The target is a secreted endonuclease from Legionella; the sequence may be one domain of it.
Target sequence: MLRFVVMAWAMFMLNSCAAHDERYYRLNPPELIDVMKACPEKQPRHLSCDELKPVFAEVSQMAYQLQINPQRFGSRILSLQEELGKQQALLEQNPNQPQLAADIEKKQQQLAELLAIVRWLEAPEG
The binder is a nanobody, numbered sequentially along the chain. Starting design: QVQLVESGGGLVQAEGSLRLSCLVSGDTYDSFAMGWYRQAPGKQREFVARIGFFGSADYADSVRGRFTISKDNSKKTLYLQMGSLQPEDTAVYYCRLRTMETYWGQGTQVTVSS

In silico complex, binder last:
């Protein structure tokens, strides 16, 4: 009895950890757009339409920024790539730098989000 | 509300050249990711060429080396320079713009005769 209940709760929690979170949608704009089109009638798994509204607003703003000023958008990408290269070299020389490692991970996420917008808007149809 | 208008199509002999234009009008931005597609009778529409936000170009294998895509942001015009044309290039050519939505032009006919 108790073992089956614990396993059921663990399986539910593990399924939640494998679900599409906010980070996933920031990296996958086409899927975010499709989910938001179905709101509010169809709620996504693990995140509500209300929880995704700010993510959708941010992704939409990045798409707008690319379209109105691609030079500035491209400069952000290049700056992140250059800064990451320097930080990764520093971490490689001295791996015990938790603050530097955290800063690298944050910049990697920011860079990936900008690149996802470019890939989305440049993708050929069909 | 964005409108795309293709021009420059027509009848041309094999080995000839044509330059297609696509004018972007309406509520538009300074730069775009745009492309050319074509549809021959009885076939599915296929990719021809595209140009990215930063000027990089990509081509279908069937046209690589013969066609050149370019754009003029100040004129809001996309171009396709088509050289060494063959009868197999006969199709309706469409320009395409991706924003939050996808826009298509009405198409321009290109006919290549022997």
Every structure here, and every gain, loss or neutral result, is a computational estimate, not a laboratory measurement.

Step 1: R50M

Q: Binder residue R50 sits in CDR2. Its side chain hydrogen-bonds to the backbone of target E122 and rests against target P124. What happens if it becomes methionine, also long but uncharged?

A: The mutation is predicted to be strongly harmful, so the starting design remains the working design. The model no longer settles on a trustworthy placement, so there are no new contacts to read. A likely reason is that a long, greasy side chain suits this spot poorly.

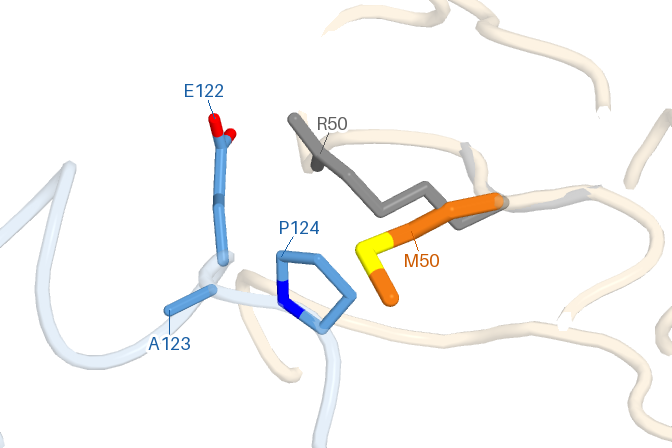
R50M in the binder, old side chain gray and new one orange, with target residues E122, A123 and P124 in blue, shown on the earlier design's pose. In every panel, a dashed line is a polar contact in that particular model; a bond that most other predictions lack is treated as absent in the text.

Step 2: F54I

Q: F54, also in CDR2, lies against L66, P70, G74 and V118 of the target. Can isoleucine, greasy but not aromatic, do the same job?

A: In silico it underperforms the working design by a wide margin, and F54 stays. No reliable pose emerges for I54. Isoleucine keeps the greasy character but loses the flat ring, which probably matters on this largely nonpolar patch.

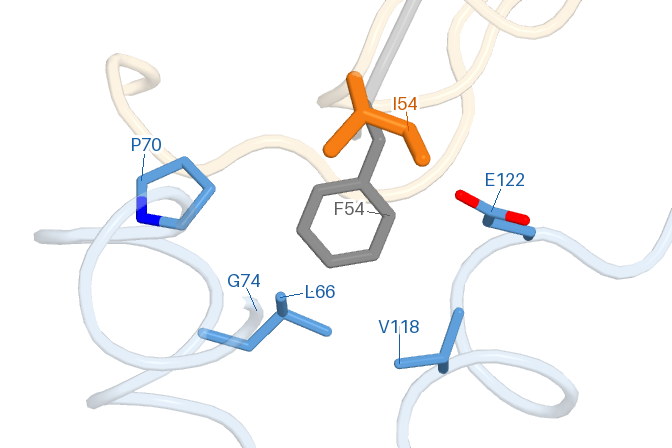
F54I in the binder, with target residues L66, P70, G74, V118 and E122, shown on the earlier design's pose.

Step 3: G52V

Q: G52 is a CDR2 glycine that only just reaches target E122. Is there room for valine here?

A: The modelled interface deteriorates severely, and G52 is retained. The binder's position becomes uncertain, so V52 has no contacts worth describing. The added bulk may crowd a tight spot, though without a dependable pose that remains an inference.

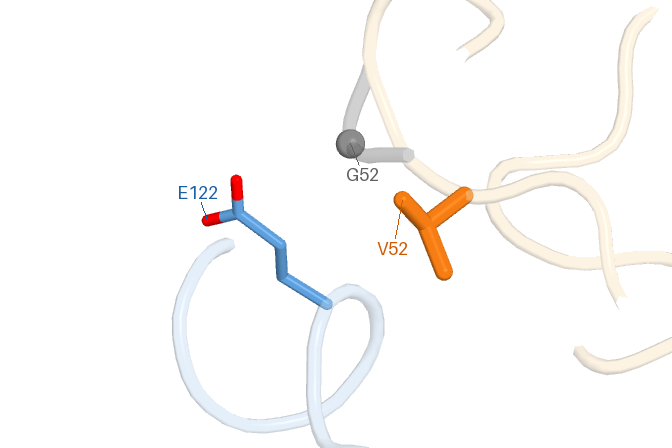
G52V in the binder, with target residue E122.

Step 4: Y29H, G52A, R96H

Q: Three mutations arrive together. Y29 in CDR1 touches target Y64, Q67 and I68. G52 in CDR2 grazes E122. R96 in CDR3 hydrogen-bonds through its side chain to the backbone of A123 and rests on P124. How does the trio fare?

A: It is predicted to be very harmful, and none of the three is carried forward. The model loses confidence in how the partners fit together. Shrinking two contact-making side chains may cost too much, but the combination cannot show which mutation does the damage.

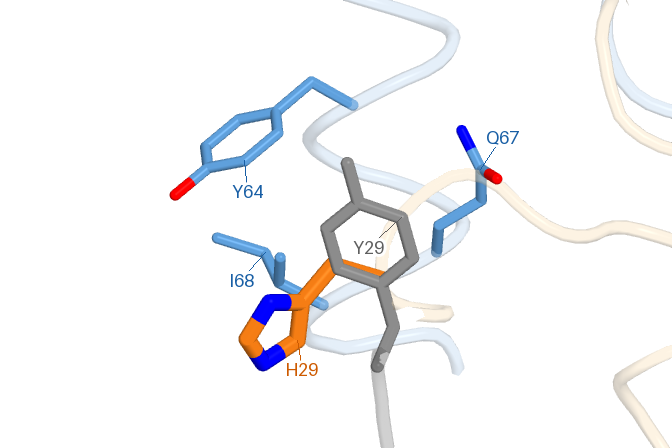
Y29H, one of the three mutations, with target residues Y64, Q67 and I68, shown on the earlier design's pose.

Step 5: A33Y

Q: A33 is a small CDR1 residue resting against target E122. Would a large aromatic side chain, tyrosine, make more of this position?

A: The mutant ranks far below the working design in silico, so A33 stays. Y33 yields no dependable placement. The likely problem is size: tyrosine is much larger than alanine, and the space beside E122 may not accommodate it.

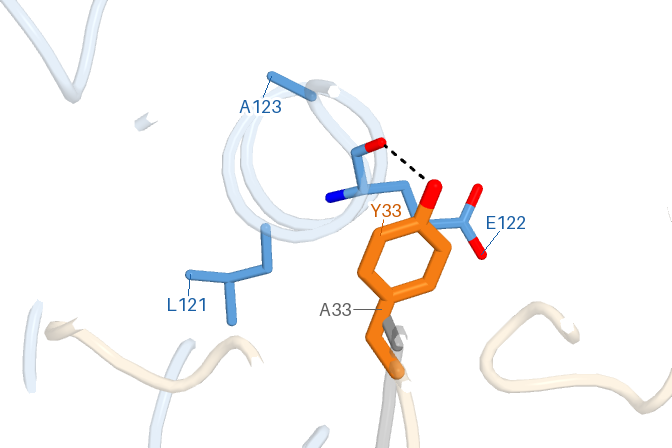
A33Y in the binder, with target residues L121, E122 and A123.

Step 6: F32Y

Q: F32, in CDR1, makes no steady contact with the target. Tyrosine keeps the ring and adds a hydroxyl group. Does the interface notice?

A: Barely: the mutation is predicted to be harmless, neither helping nor hurting, and the working design keeps F32. Y32 makes no steady target contact either, although R96 of the binder loses its packing against target P124. The close similarity of the two aromatic side chains probably explains the small effect.

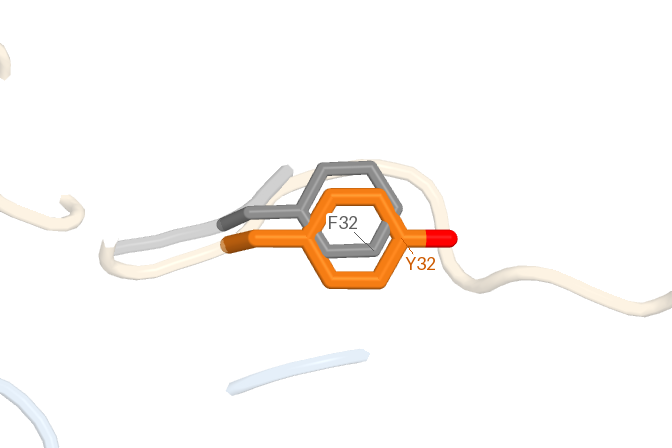
F32Y in the binder, with no target residue close enough to be drawn.

Step 7: R50T

Q: Back to R50, with its side-chain hydrogen bond to the backbone of target E122 and its packing on P124. This time the replacement is threonine, which is short, polar and uncharged. What follows?

A: The mutation is predicted to be helpful, and T50 enters the working design. Yet the contacts shrink: T50 only grazes P124, while elsewhere in the binder Y29 lets go of target I68 and T99 lets go of Q67. These contacts don't explain the gain. Compared with methionine at the same position, a short polar side chain appears easier to accommodate.

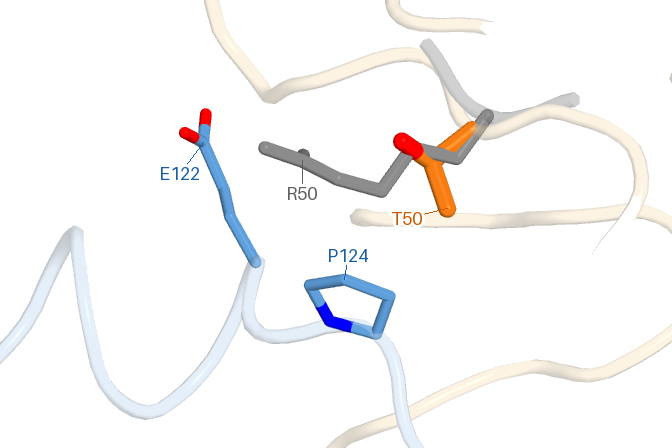
R50T in the binder, with target residues E122 and P124.

Step 8: Y29P

Q: In the working design, Y29 of CDR1 touches target Y64 and Q67. What does proline do in its place?

A: The modelled interface deteriorates, plainly though not drastically, and Y29 is kept. P29 still meets Q67 but no longer Y64. Losing the large aromatic side chain, and with it the Y64 contact, is a plausible cause.

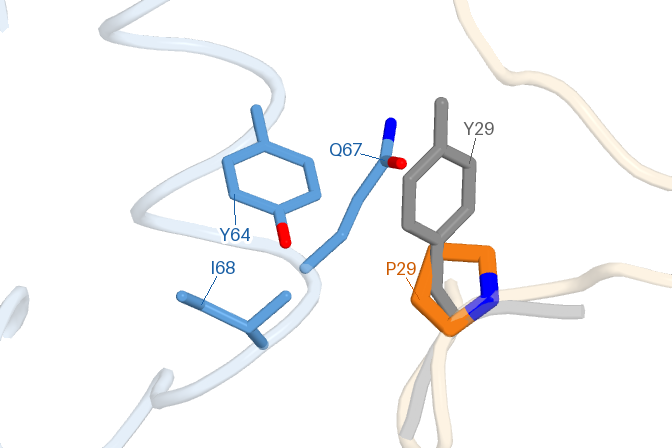
Y29P in the binder, with target residues Y64, Q67 and I68.

Step 9: F53W

Q: F53 is a busy CDR2 residue. Its side chain meets L66, Q67, L121 and E122 of the target, and its own backbone hydrogen-bonds to E122. Is a larger aromatic, tryptophan, an upgrade?

A: Not by these predictions: it falls far behind the working design, which keeps F53. W53 comes without a confident arrangement of the two proteins. Tryptophan is probably too bulky for a site that phenylalanine already fills.

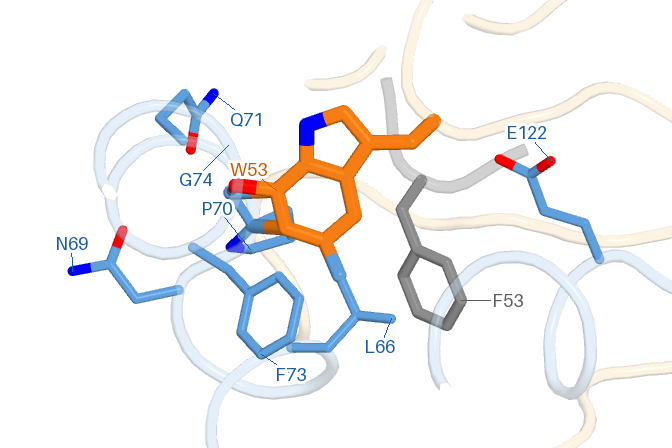
F53W in the binder, with target residues L66, N69, P70, Q71, F73, G74 and E122.

Step 10: A33S

Q: A33, against target E122, now changes to serine, which is only slightly larger and can hydrogen-bond. Does that extra bond pay?

A: The mutant underperforms in silico, so alanine remains. S33 does form a side-chain hydrogen bond to the backbone of target L121 and still touches E122, while T99 of the binder regains Q67. But binder S31 loses its backbone-to-backbone hydrogen bond with Q67, and F54 loses L66. Those losses may outweigh the gains.

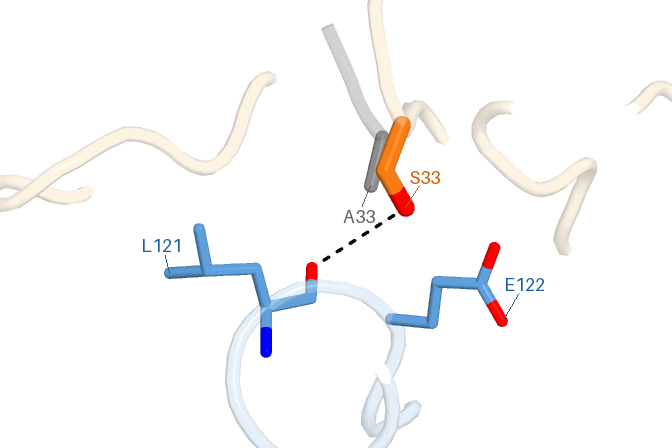
A33S in the binder, with target residues L121 and E122.

Step 11: D30Y, G52N, F54I

Q: Another trio. D30 in CDR1 grazes target Q67 and I68, G52 in CDR2 grazes E122, and F54 packs against L66, P70, G74 and V118. What do tyrosine, asparagine and isoleucine do there together?

A: The combination is predicted to be severely harmful, and all three are dropped. No trustworthy pose comes back. F54I also fared very badly alone in the starting design, so it may well contribute here; the separate effects of D30Y and G52N stay unknown.

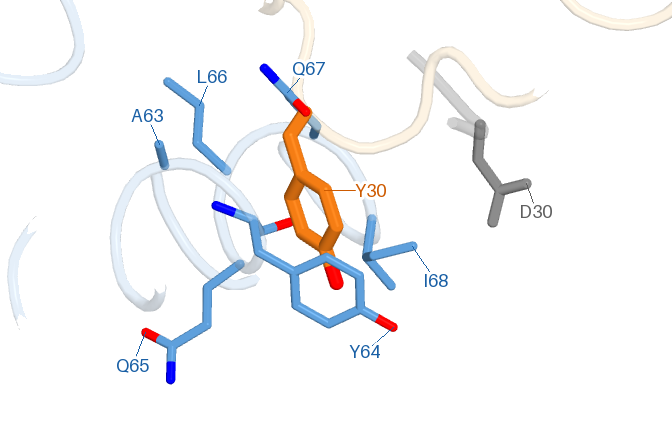
D30Y, one of the three mutations, with target residues A63, Y64, Q65, L66, Q67 and I68, shown on the earlier design's pose.

Step 12: F54W

Q: F54 still lies on target residues L66, P70, G74 and V118. If the ring system grows instead of disappearing, as it does with tryptophan, what changes?

A: The modelled interface improves, and W54 joins the working design. It keeps all four contacts and adds a side-chain hydrogen bond to the backbone of P70. A larger aromatic surface that can also hydrogen-bond probably suits this patch.

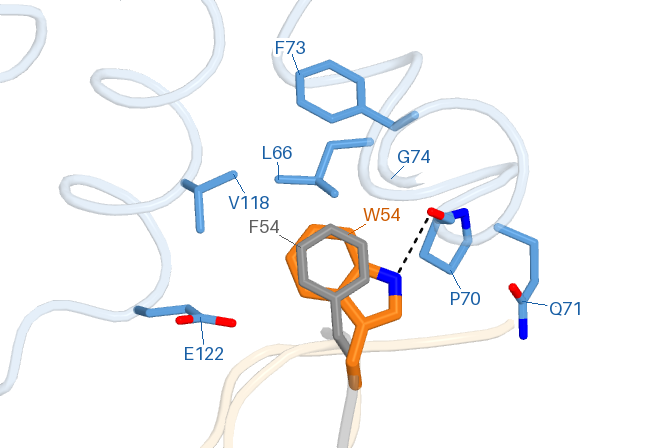
F54W in the binder, with target residues L66, P70, Q71, F73, G74, V118 and E122.

Step 13: Y29R, A33G, F53P

Q: Three mutations again. Y29 touches target Y64 and Q67, A33 touches E122, and F53 packs on L66, Q67, L121 and E122 while its backbone hydrogen-bonds to E122. Can arginine, glycine and proline replace them?

A: The trio does far worse than the working design and is set aside. The binder shifts to a different pose, in which P53 meets target Q61 while R29 and G33 make no steady contact. Losing two aromatic side chains at once may remove much of what holds the original pose, but no single mutation can be blamed.

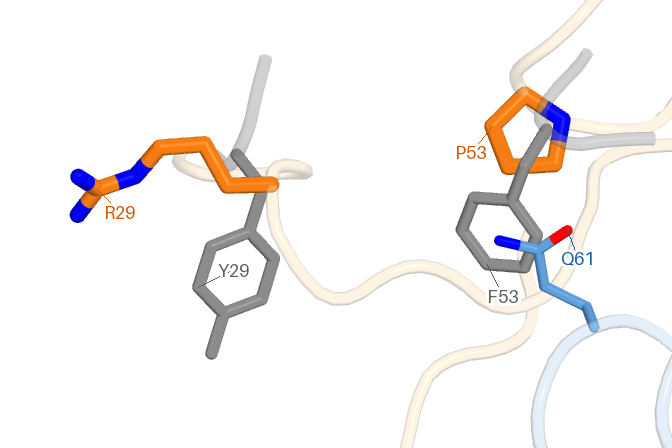
Y29R and F53P in the binder, with target residue Q61 and the old binder laid onto the new pose.

Step 14: Y29N, D30L, E101D

Q: Here Y29 touches target Y64 and Q67, its neighbour D30 only grazes Q67, and E101 in CDR3 has no steady target contact. What do asparagine, leucine and aspartate do together?

A: This set outperforms the working design in silico, and all three mutations are carried forward. N29 merely grazes I68, but L30 now packs on Y64, Q67 and I68. D101 forms a salt bridge with target K37, and F53 gains P70. Greasy contact from L30 and the pairing of opposite charges at D101 are both plausible helpers, but the three were never separated.

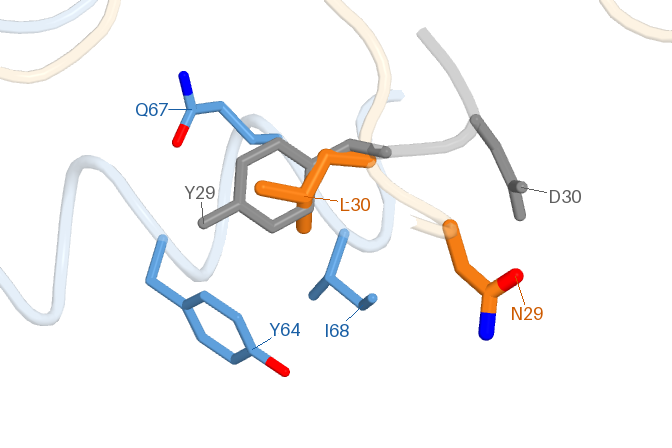
Y29N and D30L in the binder, with target residues Y64, Q67 and I68.

Step 15: R96T

Q: In the working design, the side chain of CDR3 residue R96 hydrogen-bonds to the backbone of target A123, P124 and E125. Threonine is polar too, but short and uncharged. Is polarity enough?

A: It seems not: the mutation is predicted to be highly harmful, and R96 stays. The model finds no convincing pose with T96. The shorter side chain probably cannot replace arginine's several hydrogen bonds.

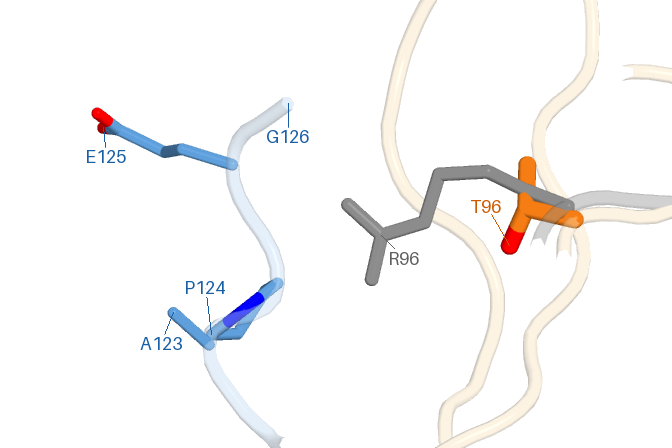
R96T in the binder, with target residues A123, P124, E125 and G126, shown on the earlier design's pose.

Step 16: A33I

Q: Binder A33 rests on target E122. Does isoleucine, larger and greasy, gain ground?

A: The modelled interface gets worse, and alanine is kept. The new side chain reaches both L121 and E122, and S31 gains a side-chain hydrogen bond to the backbone of Q67. In exchange, T50 loses P124, and M100 loses the target's own I33 and F56. The extra bulk may disturb neighbouring contacts more than it contributes.

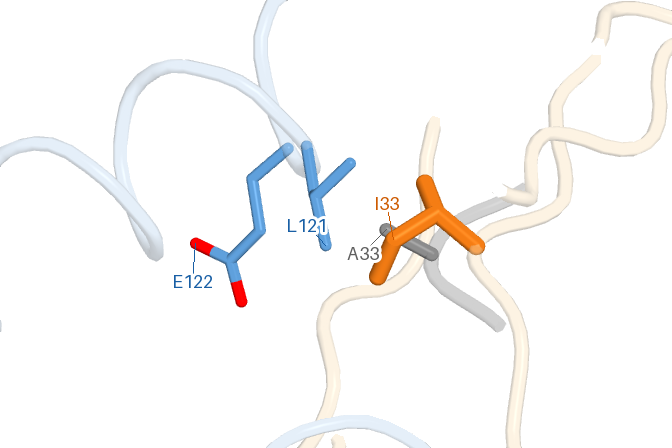
A33I in the binder, with target residues L121 and E122.

Step 17: F53I

Q: F53 now packs on target L66, Q67, P70, L121 and E122, with its backbone hydrogen-bonded to E122. Could isoleucine hold this site?

A: It is predicted to be badly harmful, so F53 remains. I53 keeps L66, P70, E122 and the backbone hydrogen bond, but loses Q67 and L121. Nearby, W54 gains E122 but loses G74, and M100 loses target I33. Isoleucine probably offers too little surface without the aromatic ring.

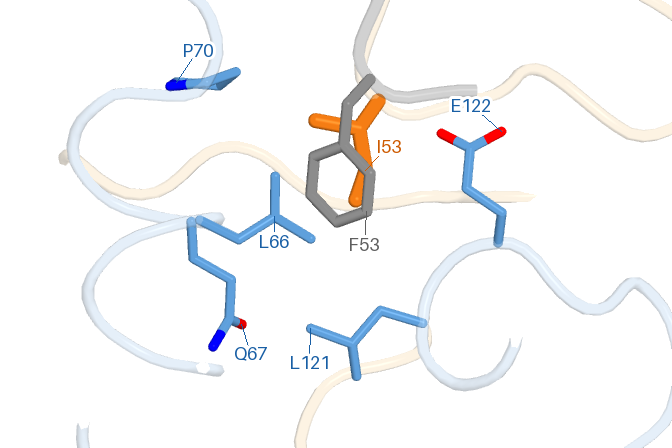
F53I in the binder, with target residues L66, Q67, P70, L121 and E122.

Step 18: F32K

Q: F32 in CDR1 now just grazes target Q67. What if this aromatic residue becomes lysine, long and positively charged?

A: The mutant ranks far below the working design, and F32 is retained. K32 makes no steady target contact; meanwhile M100 loses target I33, and D101 loses its salt bridge with target K37. Swapping a greasy ring for a charge may unsettle the binder's loops, since the direct contact lost is tiny.

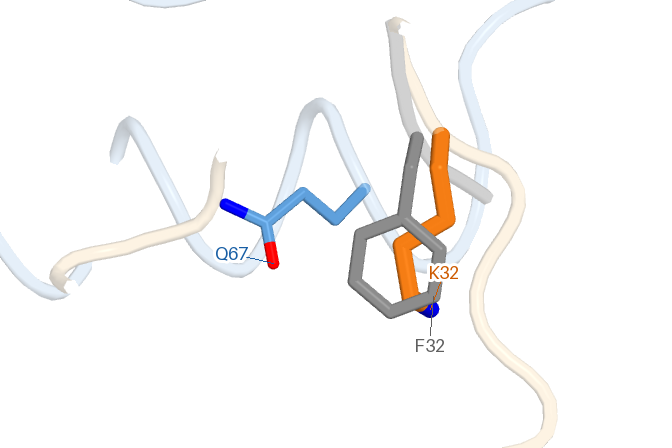
F32K in the binder, with target residue Q67.

Step 19: A33K

Q: Once more A33, beside target E122. Lysine carries a positive charge and glutamate a negative one. Does the attraction win?

A: The prediction is strongly unfavourable, and A33 stays in place. No reliable pose supports a salt bridge between K33 and E122. The long side chain is probably too large here, whatever its charge might offer.

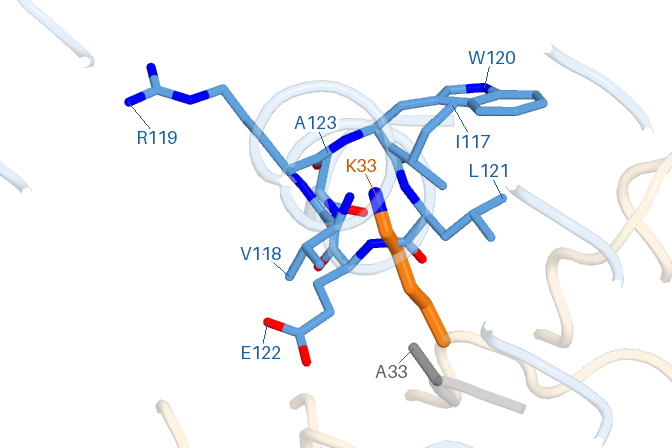
A33K in the binder, with target residues I117, V118, R119, W120, L121, E122 and A123, shown on the earlier design's pose.

The overall best is the working design reached at step 14, carrying Y29N, D30L, R50T, F54W and E101D. It is predicted to be far better than the starting design, with a confident modelled interface.
Final design: QVQLVESGGGLVQAEGSLRLSCLVSGDTNLSFAMGWYRQAPGKQREFVATIGFWGSADYADSVRGRFTISKDNSKKTLYLQMGSLQPEDTAVYYCRLRTMDTYWGQGTQVTVSS

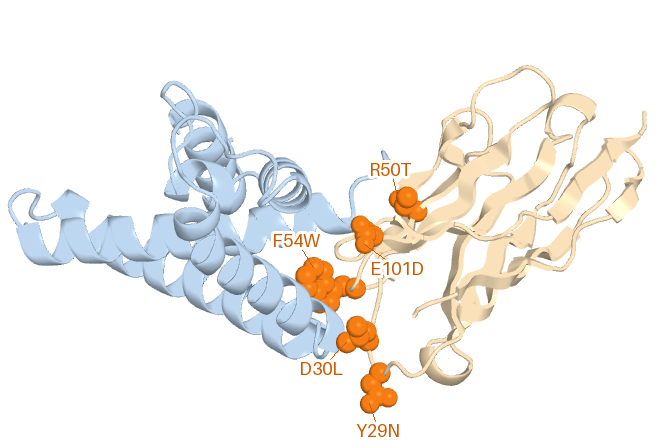
The whole final complex, target pale blue and binder pale orange, with the side chains that differ from the start as orange spheres.

What this target wants from a binder

The predictions favor an aromatic pair in CDR2. Position 53 wants phenylalanine: tryptophan and isoleucine both fare far worse. Position 54 wants a broad aromatic, with tryptophan ahead of phenylalanine and isoleucine well behind, over the target's L66, P70, G74 and V118.

In CDR3, R96 should stay, with its side chain hydrogen-bonded to the backbone of A123, P124 and E125; threonine fails there. R98 and M100 also carry modelled contacts, R98 with W120, L121 and E125, and M100 with I33, F56, S60 and W120, but neither was varied. An acidic residue at 101 can pair with target K37, and leucine at 30 can cover Y64, Q67 and I68. Both came in together with Y29N, so their separate worth is unproven.

Position 33 favors small alanine: serine and isoleucine are worse, tyrosine and lysine far worse. Position 50 accepts short, polar threonine but not methionine. Position 32 tolerates either phenylalanine or tyrosine, but not lysine. Glycine at 52 is the cautious choice: valine fails alone, while alanine and asparagine were tried only within failing combinations.

What to avoid, then, is bulk at 33, loss of the aromatic rings at 53 and 54, and a shortened side chain at 96.